A minibinder against a bacterial RelE/StbE family toxin

The starting design is a 65-residue minibinder with three helices, and it sits with its second helix against strands and loops of the target, a bacterial addiction module toxin of the RelE/StbE family. All structures and binding outcomes here are computational estimates, and none has been measured.

Target sequence: MTAYKFVTTTTFDKEFKKLDKNVQKIIAKYIKSNLINSTNPFLKGKALTANLKGIWRYRIMNYRLLVEIKEEKFIIKALSIGHRREIYNLK

Starting design: SMSRREMARRLRELLREARRAAGERGAEGFEEEFDDEDMVDILMVFFGVSDETAERVVRVFRAMQ

Here is the predicted structure of the unmutated complex.
């Protein structure tokens, strides 16, 4: 099995709905082109820290997509989406 | 609060940690490169600073190399 499935979370869905429609289209195109049925989701993603194992970040213009990659299940799980200024403010 | 210079010194270790985390996936041996925007993201995650502050830290980091 070499192709990953892309799934979302309630948090991602809520955040995605808040984005401007044009931004939504750009992000959806990125996900479709690079993540849905991907055979190597690690190619464009970065693991920003060892402390968040399995958490990867994708850059889409000024937006950031945070996912969990479950290698054993071939699943990419979208956790969060937002502008770079806001996505890492977890306070 | 930590100075920009101290954050720049710590960035080298943070990059090593990030490469190691990526390498745990990459038994395939793809090259892991971190550009300035990646470094900004790492600093924002670890120090909770604004993107503007992180950009300044990256410039200090580059000057120290």
């Amino acid at each position: 099995m070499t192709a990953y499935k892309f799934v979302t979370t309630t948090t991602f869905d809520k955040e995605f709905k808040k984005l401007d429609k044009n931004v939504q289209k750009i992000i959806a195109k990125y996900i479709k082109s690079n993540l849905i049925n991907s055979t190597n989701p690690f190619l464009k993603g970065k693991a920003l820290t060892a402390n968040l194992k399995g958490i990867w970040r994708y850059r889409i213009m000024n937006y950031r997509l945070l996912v969990e990659i479950k290698e054993e299940k071939f699943i990419i799980k979208a956790l969060s989406i937002g502008h770079r200024r806001e996505i890492y403010n977890l306070k | 609060s930590m100075s920009r210079r101290e954050m720049a010194r710590r960035l080298r270790e943070l990059l090593r940690e990030a490469r190691r985390a990526a390498g745990e996936r990459g038994a395939e041996g793809f090259e892991e490169e971190f550009d300035d925007e990646d470094m900004v993201d790492i600093l924002m995650v670890f120090f909770g600073v604004s993107d503007e502050t992180a950009e300044r830290v990256v410039r200090v980091f580059r000057a120290m190399q």

The binder's acidic D35, E37, D38 and D41 form salt bridges across a basic patch made of target K46, R57, R59 and R64. Further along helix 2, I42 rests on target L48, while M44 and V45 lie against target Y88. Binder R25 reaches target F42, W56 and E71, and D51 and E55 in helix 3 pair with target R84.

What happens with F to M at position 34, in the binder's loop before helix 2?

Prediction: The substitution is strongly damaging. F34 only grazes target K46, yet the methionine variant cannot be placed reliably. So light a contact does not explain the loss, though the ring may support the loop's shape.

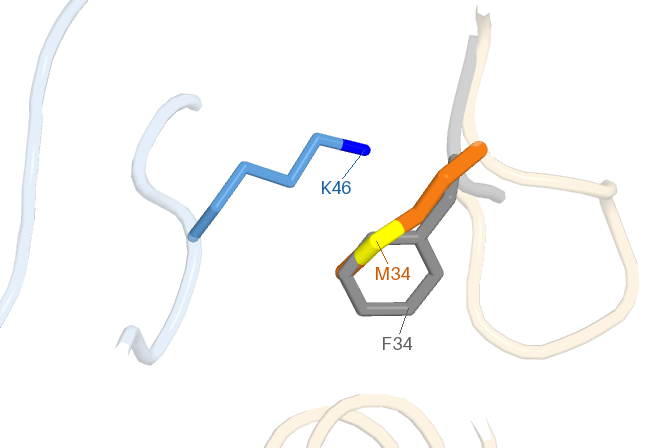
F to M at position 34 near target K46, with the old side chain gray, the new one orange and target residues blue. The close-ups each come from a single predicted structure, whose polar contacts are dashed; the discussion ignores those that don't recur across predictions.

How does D to Y at position 38, in helix 2, fare?

Prediction: It is damaging. D38 forms salt bridges with target K46, R57 and R59, and with tyrosine no dependable pose emerges. A bulky, neutral ring probably suits this positive patch poorly.

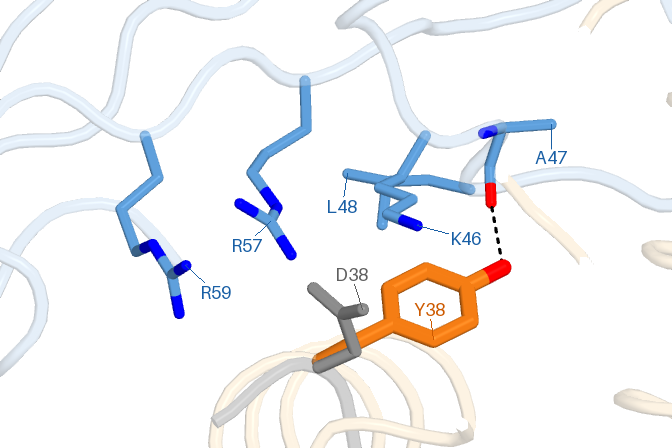
D to Y at position 38, with target K46, R57 and R59.

What about D to E at position 51, in helix 3?

Prediction: This step is damaging. D51 pairs with target R84 and R85, whereas the glutamate variant's placement is uncertain. The charge is unchanged, which suggests that side-chain length matters.

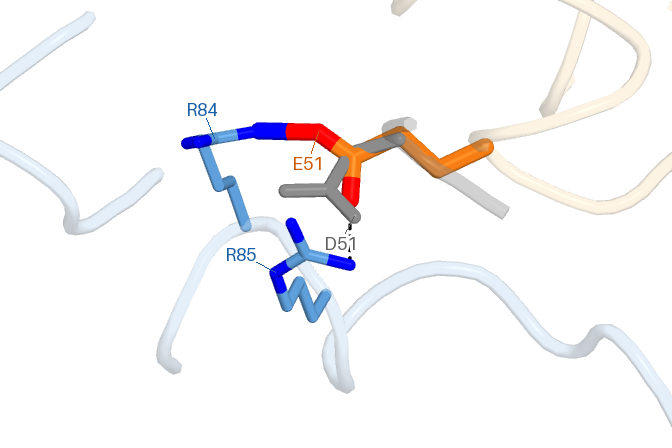
D to E at position 51, with target R84 and R85.

What if A to G at position 21, in helix 1, comes with D to E at position 38?

Prediction: The pair is strongly damaging. Binder A21 lies against target A50 and D38 engages the basic patch, but the variant has no trustworthy pose. Glycine may loosen the helix, or glutamate may overreach its partners; the effects cannot be separated.

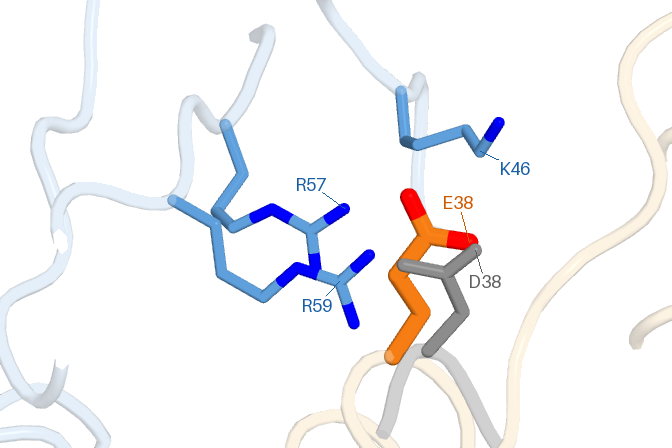
D to E at position 38, laid onto the earlier pose, with target K46, R57 and R59.

What does E to D at position 24, in the loop after helix 1, do?

Prediction: It is advantageous, and D24 is carried forward in the best design so far. Neither residue holds a steady contact with the target, so the contacts leave this gain unexplained.

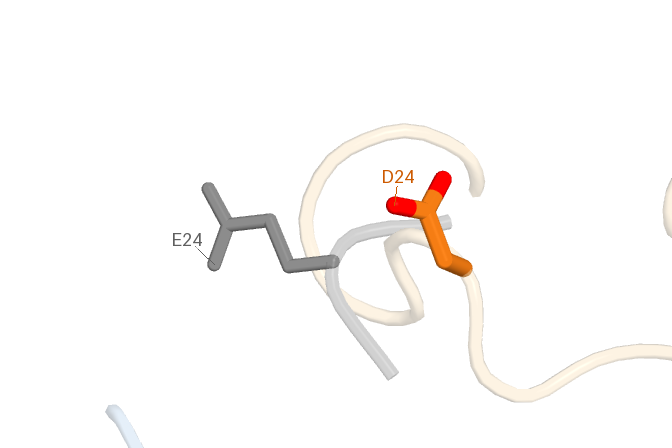
E to D at position 24, with the old binder laid onto the new pose and no target residue close enough to draw.

How about E to N at loop position 33?

Prediction: The substitution is tolerated, about level with the best design so far, and is not kept. The backbone hydrogen bond between binder E33 and target K46 gives way to a glancing contact, so that bond seems dispensable here.

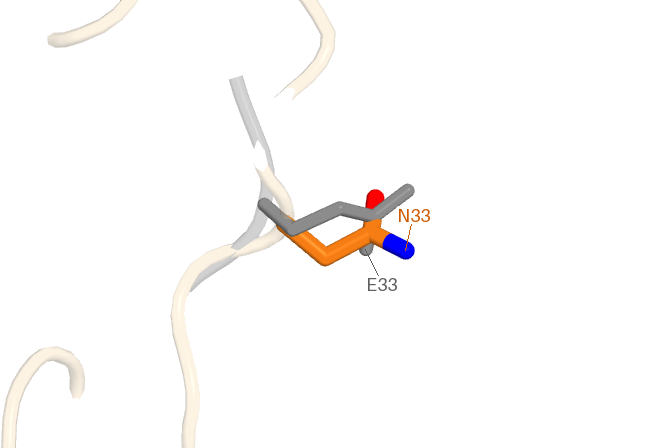
E to N at position 33, with no target residue close enough to draw.

What follows from F to H at position 46, in helix 2?

Prediction: This step is advantageous, and H46 joins D24. Binder F46 touches target T49 in the starting design but has no steady contact once D24 is present. Histidine both rests against T49 and hydrogen-bonds to it, so a polar ring appears to suit the threonine's hydroxyl group.

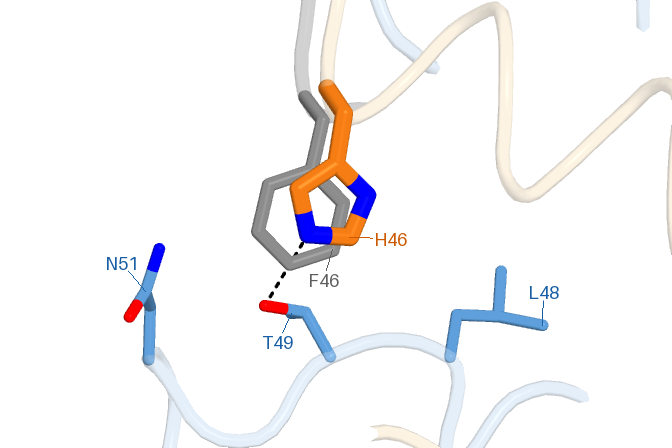
F to H at position 46, with target L48, T49 and N51.

What happens when E to Q at loop position 28 accompanies I to F at position 42, in helix 2?

Prediction: Together they are strongly damaging. Q28 loses the glutamate's faint contacts with target N40 and L43. Binder F42 still meets target L48, but the pose shifts and binder A18 and D41 lose that leucine, despite new contacts elsewhere. The larger ring may crowd the site, though neither substitution is tested alone.

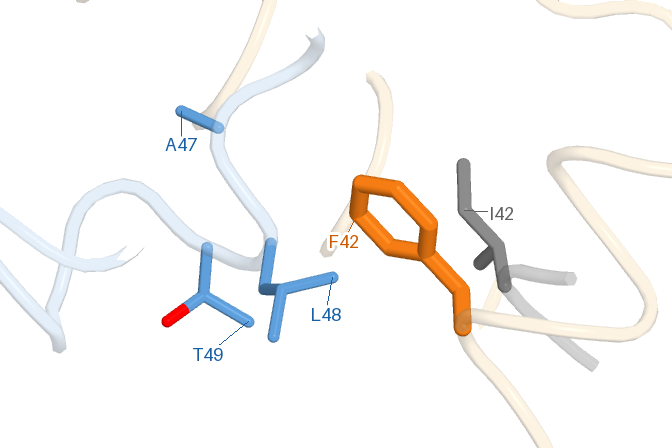
I to F at position 42, with target A47, L48 and T49.

What of F to Y at loop position 30, with E to R at position 52 in helix 3?

Prediction: The pair is advantageous, and both are carried forward. F30 has no steady target contact, whereas Y30 settles against target K46 and W56; binder R25 meanwhile loses its packing against target E71. Position 52 makes no lasting contact either way. Tyrosine plausibly suits the lysine's long chain and the tryptophan's ring, but the credit belongs to the pair.

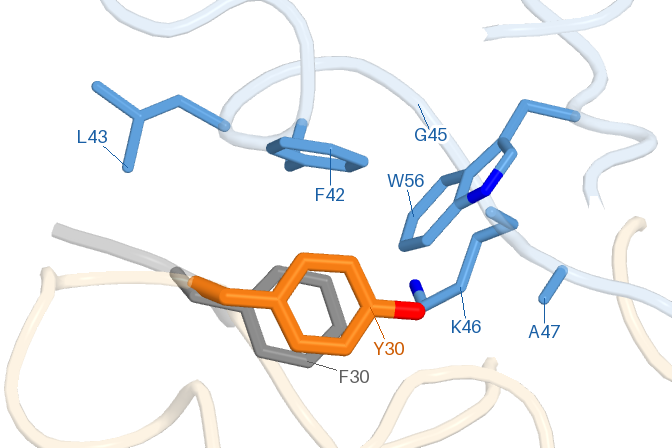
F to Y at position 30, with target F42, K46 and W56.

How does M to E at position 44, in helix 2, turn out?

Prediction: It is strongly damaging. M44 lies against target R85 and Y88, while glutamate keeps only Y88 and forms no salt bridge with the arginine. This spot seems to need nonpolar packing, even with a positive charge nearby.

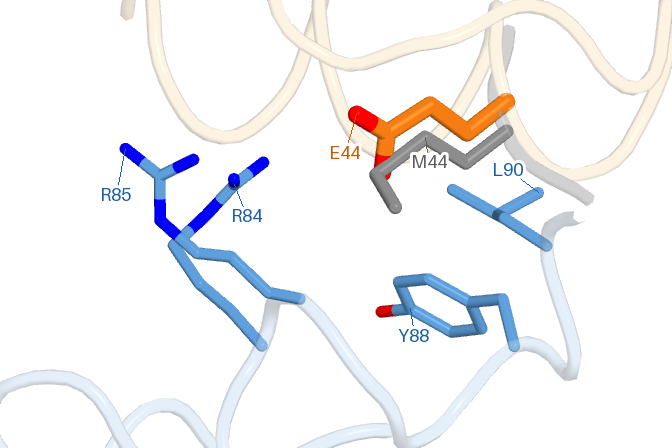
M to E at position 44, with target R84, R85 and Y88.

What if the loop takes Y to Q at position 30 and E to D at position 33?

Prediction: This step is damaging. D33 preserves the backbone hydrogen bond to target K46, but Q30 gives up target K46 and W56 and merely brushes L43. Binder A22 also loses W56. The missing aromatic ring is the likelier cause, although it is not isolated.

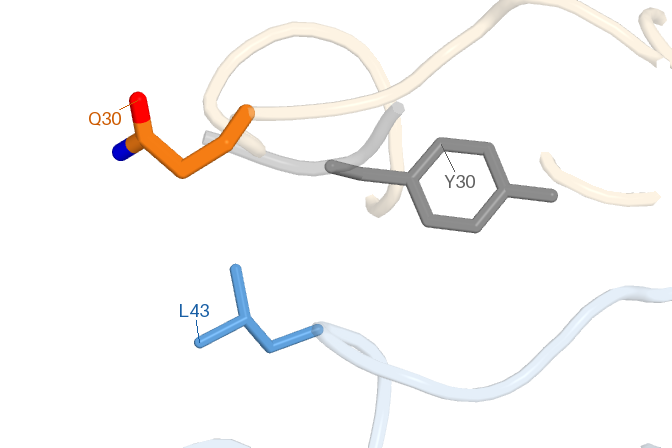
Y to Q at position 30, with the old binder laid onto the new pose, near target L43.

What does H to N at position 46 do?

Prediction: The substitution is damaging. Asparagine keeps the hydrogen bond to target T49 but rests on target A50 instead. Elsewhere, binder Y30 loses target W56, and binder E33 loses its bond to target K46. A hydrogen bond alone seems insufficient: unlike phenylalanine or asparagine, histidine supplies both a ring and a polar group.

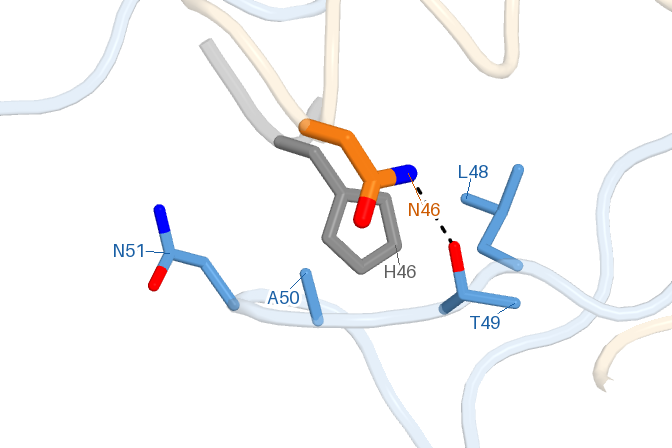
H to N at position 46, with target T49, A50 and N51.

How about A to T at position 18, in helix 1?

Prediction: It is damaging. Both residues sit against target L48, so the contacts offer no explanation. Threonine's branched side chain may be less comfortable in a helix.

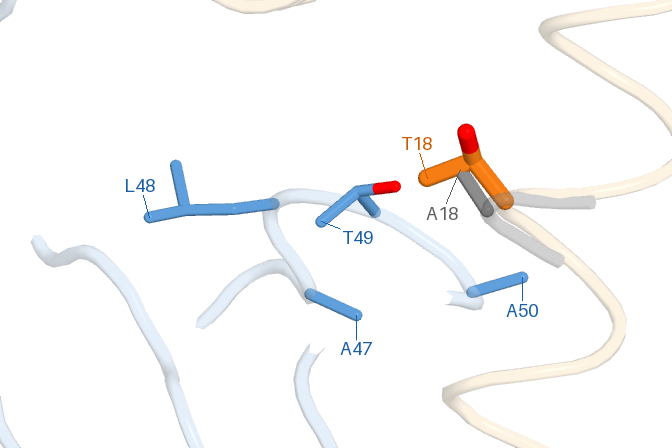
A to T at position 18, with target A47, L48, T49 and A50.

What comes of V to A at position 45, in helix 2?

Prediction: This step is damaging. V45 contacts target T49 and Y88, while alanine contacts L48 and Y88. Binder A18, A21 and A22 also lose their target contacts, suggesting that valine's bulk helps seat helix 1 as well.

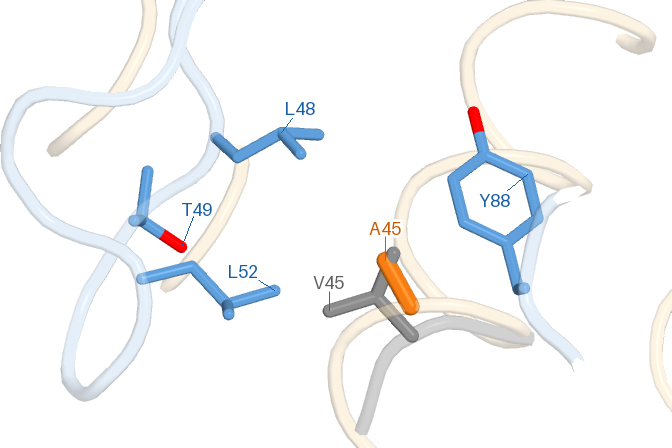
V to A at position 45, with target L48, T49 and Y88.

What happens with E to S at loop position 31?

Prediction: It is tolerated, with no clear change, and the best design so far keeps E31. Either side chain only skims target K46, so the charge here probably contributes little.

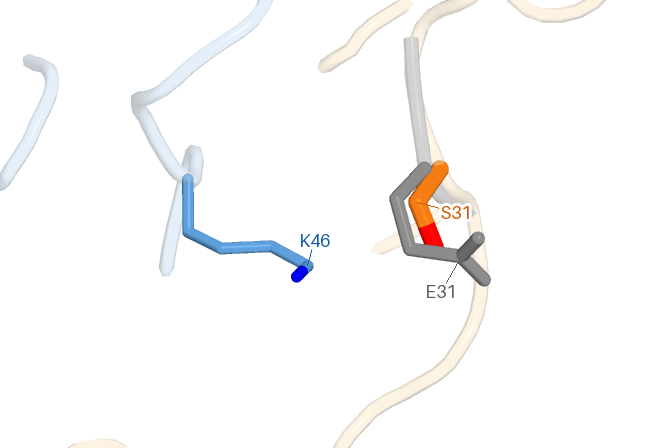
E to S at position 31, with target K46.

How do D to R at position 24 and D to S at position 35, both in the loop, fare together?

Prediction: They are strongly damaging. Position 24 still has no steady target contact, while the salt bridge from binder D35 to target R59 becomes a hydrogen bond. Binder A22, M44 and H46 lose packing against target W56, R85 and T49, respectively. Both substitutions make the binder less negative, which may disfavor this basic surface, but neither can be blamed alone.

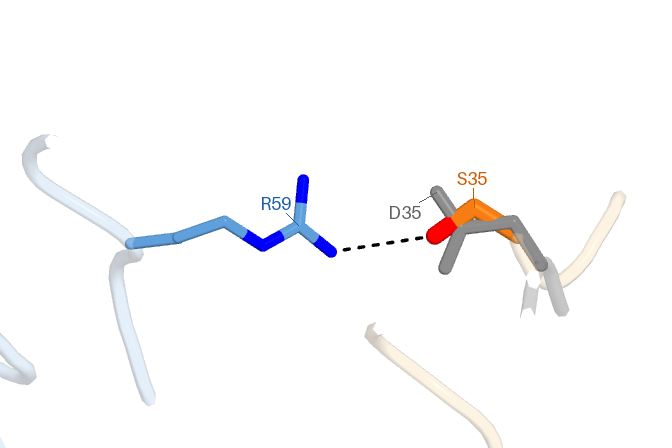
D to S at position 35, with target R59.

The best design overall carries E to D at position 24, F to Y at position 30, F to H at position 46 and E to R at position 52. This combination is predicted to be strongly advantageous over the start, and its interface is modelled with confidence.

Final design: SMSRREMARRLRELLREARRAAGDRGAEGYEEEFDDEDMVDILMVHFGVSDRTAERVVRVFRAMQ

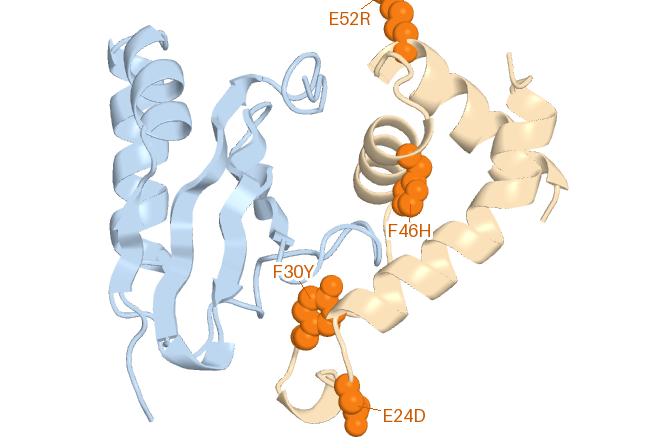
The whole final complex, with the target pale blue, the binder pale orange and side chains that differ from the start as orange spheres.

What, then, does this target want from a binder? The predictions favor acidic side chains at binder positions 35, 37, 38 and 41, facing target K46, R57, R59 and R64, and at 51 and 55, facing target R84. Aspartate fares better than the alternatives tried at 38 and 51. They also favor nonpolar packing from binder I42, M44 and V45 around target L48, T49 and Y88, with small alanines at 18, 21 and 22 along helix 1. Histidine at binder position 46 suits target T49, while binder R25 and Y30 cover target W56, the tyrosine's gain being seen only alongside R52.

The predictions argue against making the binder less acidic opposite the basic patch, placing glutamate at 44, shrinking V45 or giving up the ring at 34 or 46. Paired substitutions also caution against extra bulk at 42 and losing the ring at 30. Binder positions 31 and 33 appear more forgiving, each accepting a small, neutral polar side chain.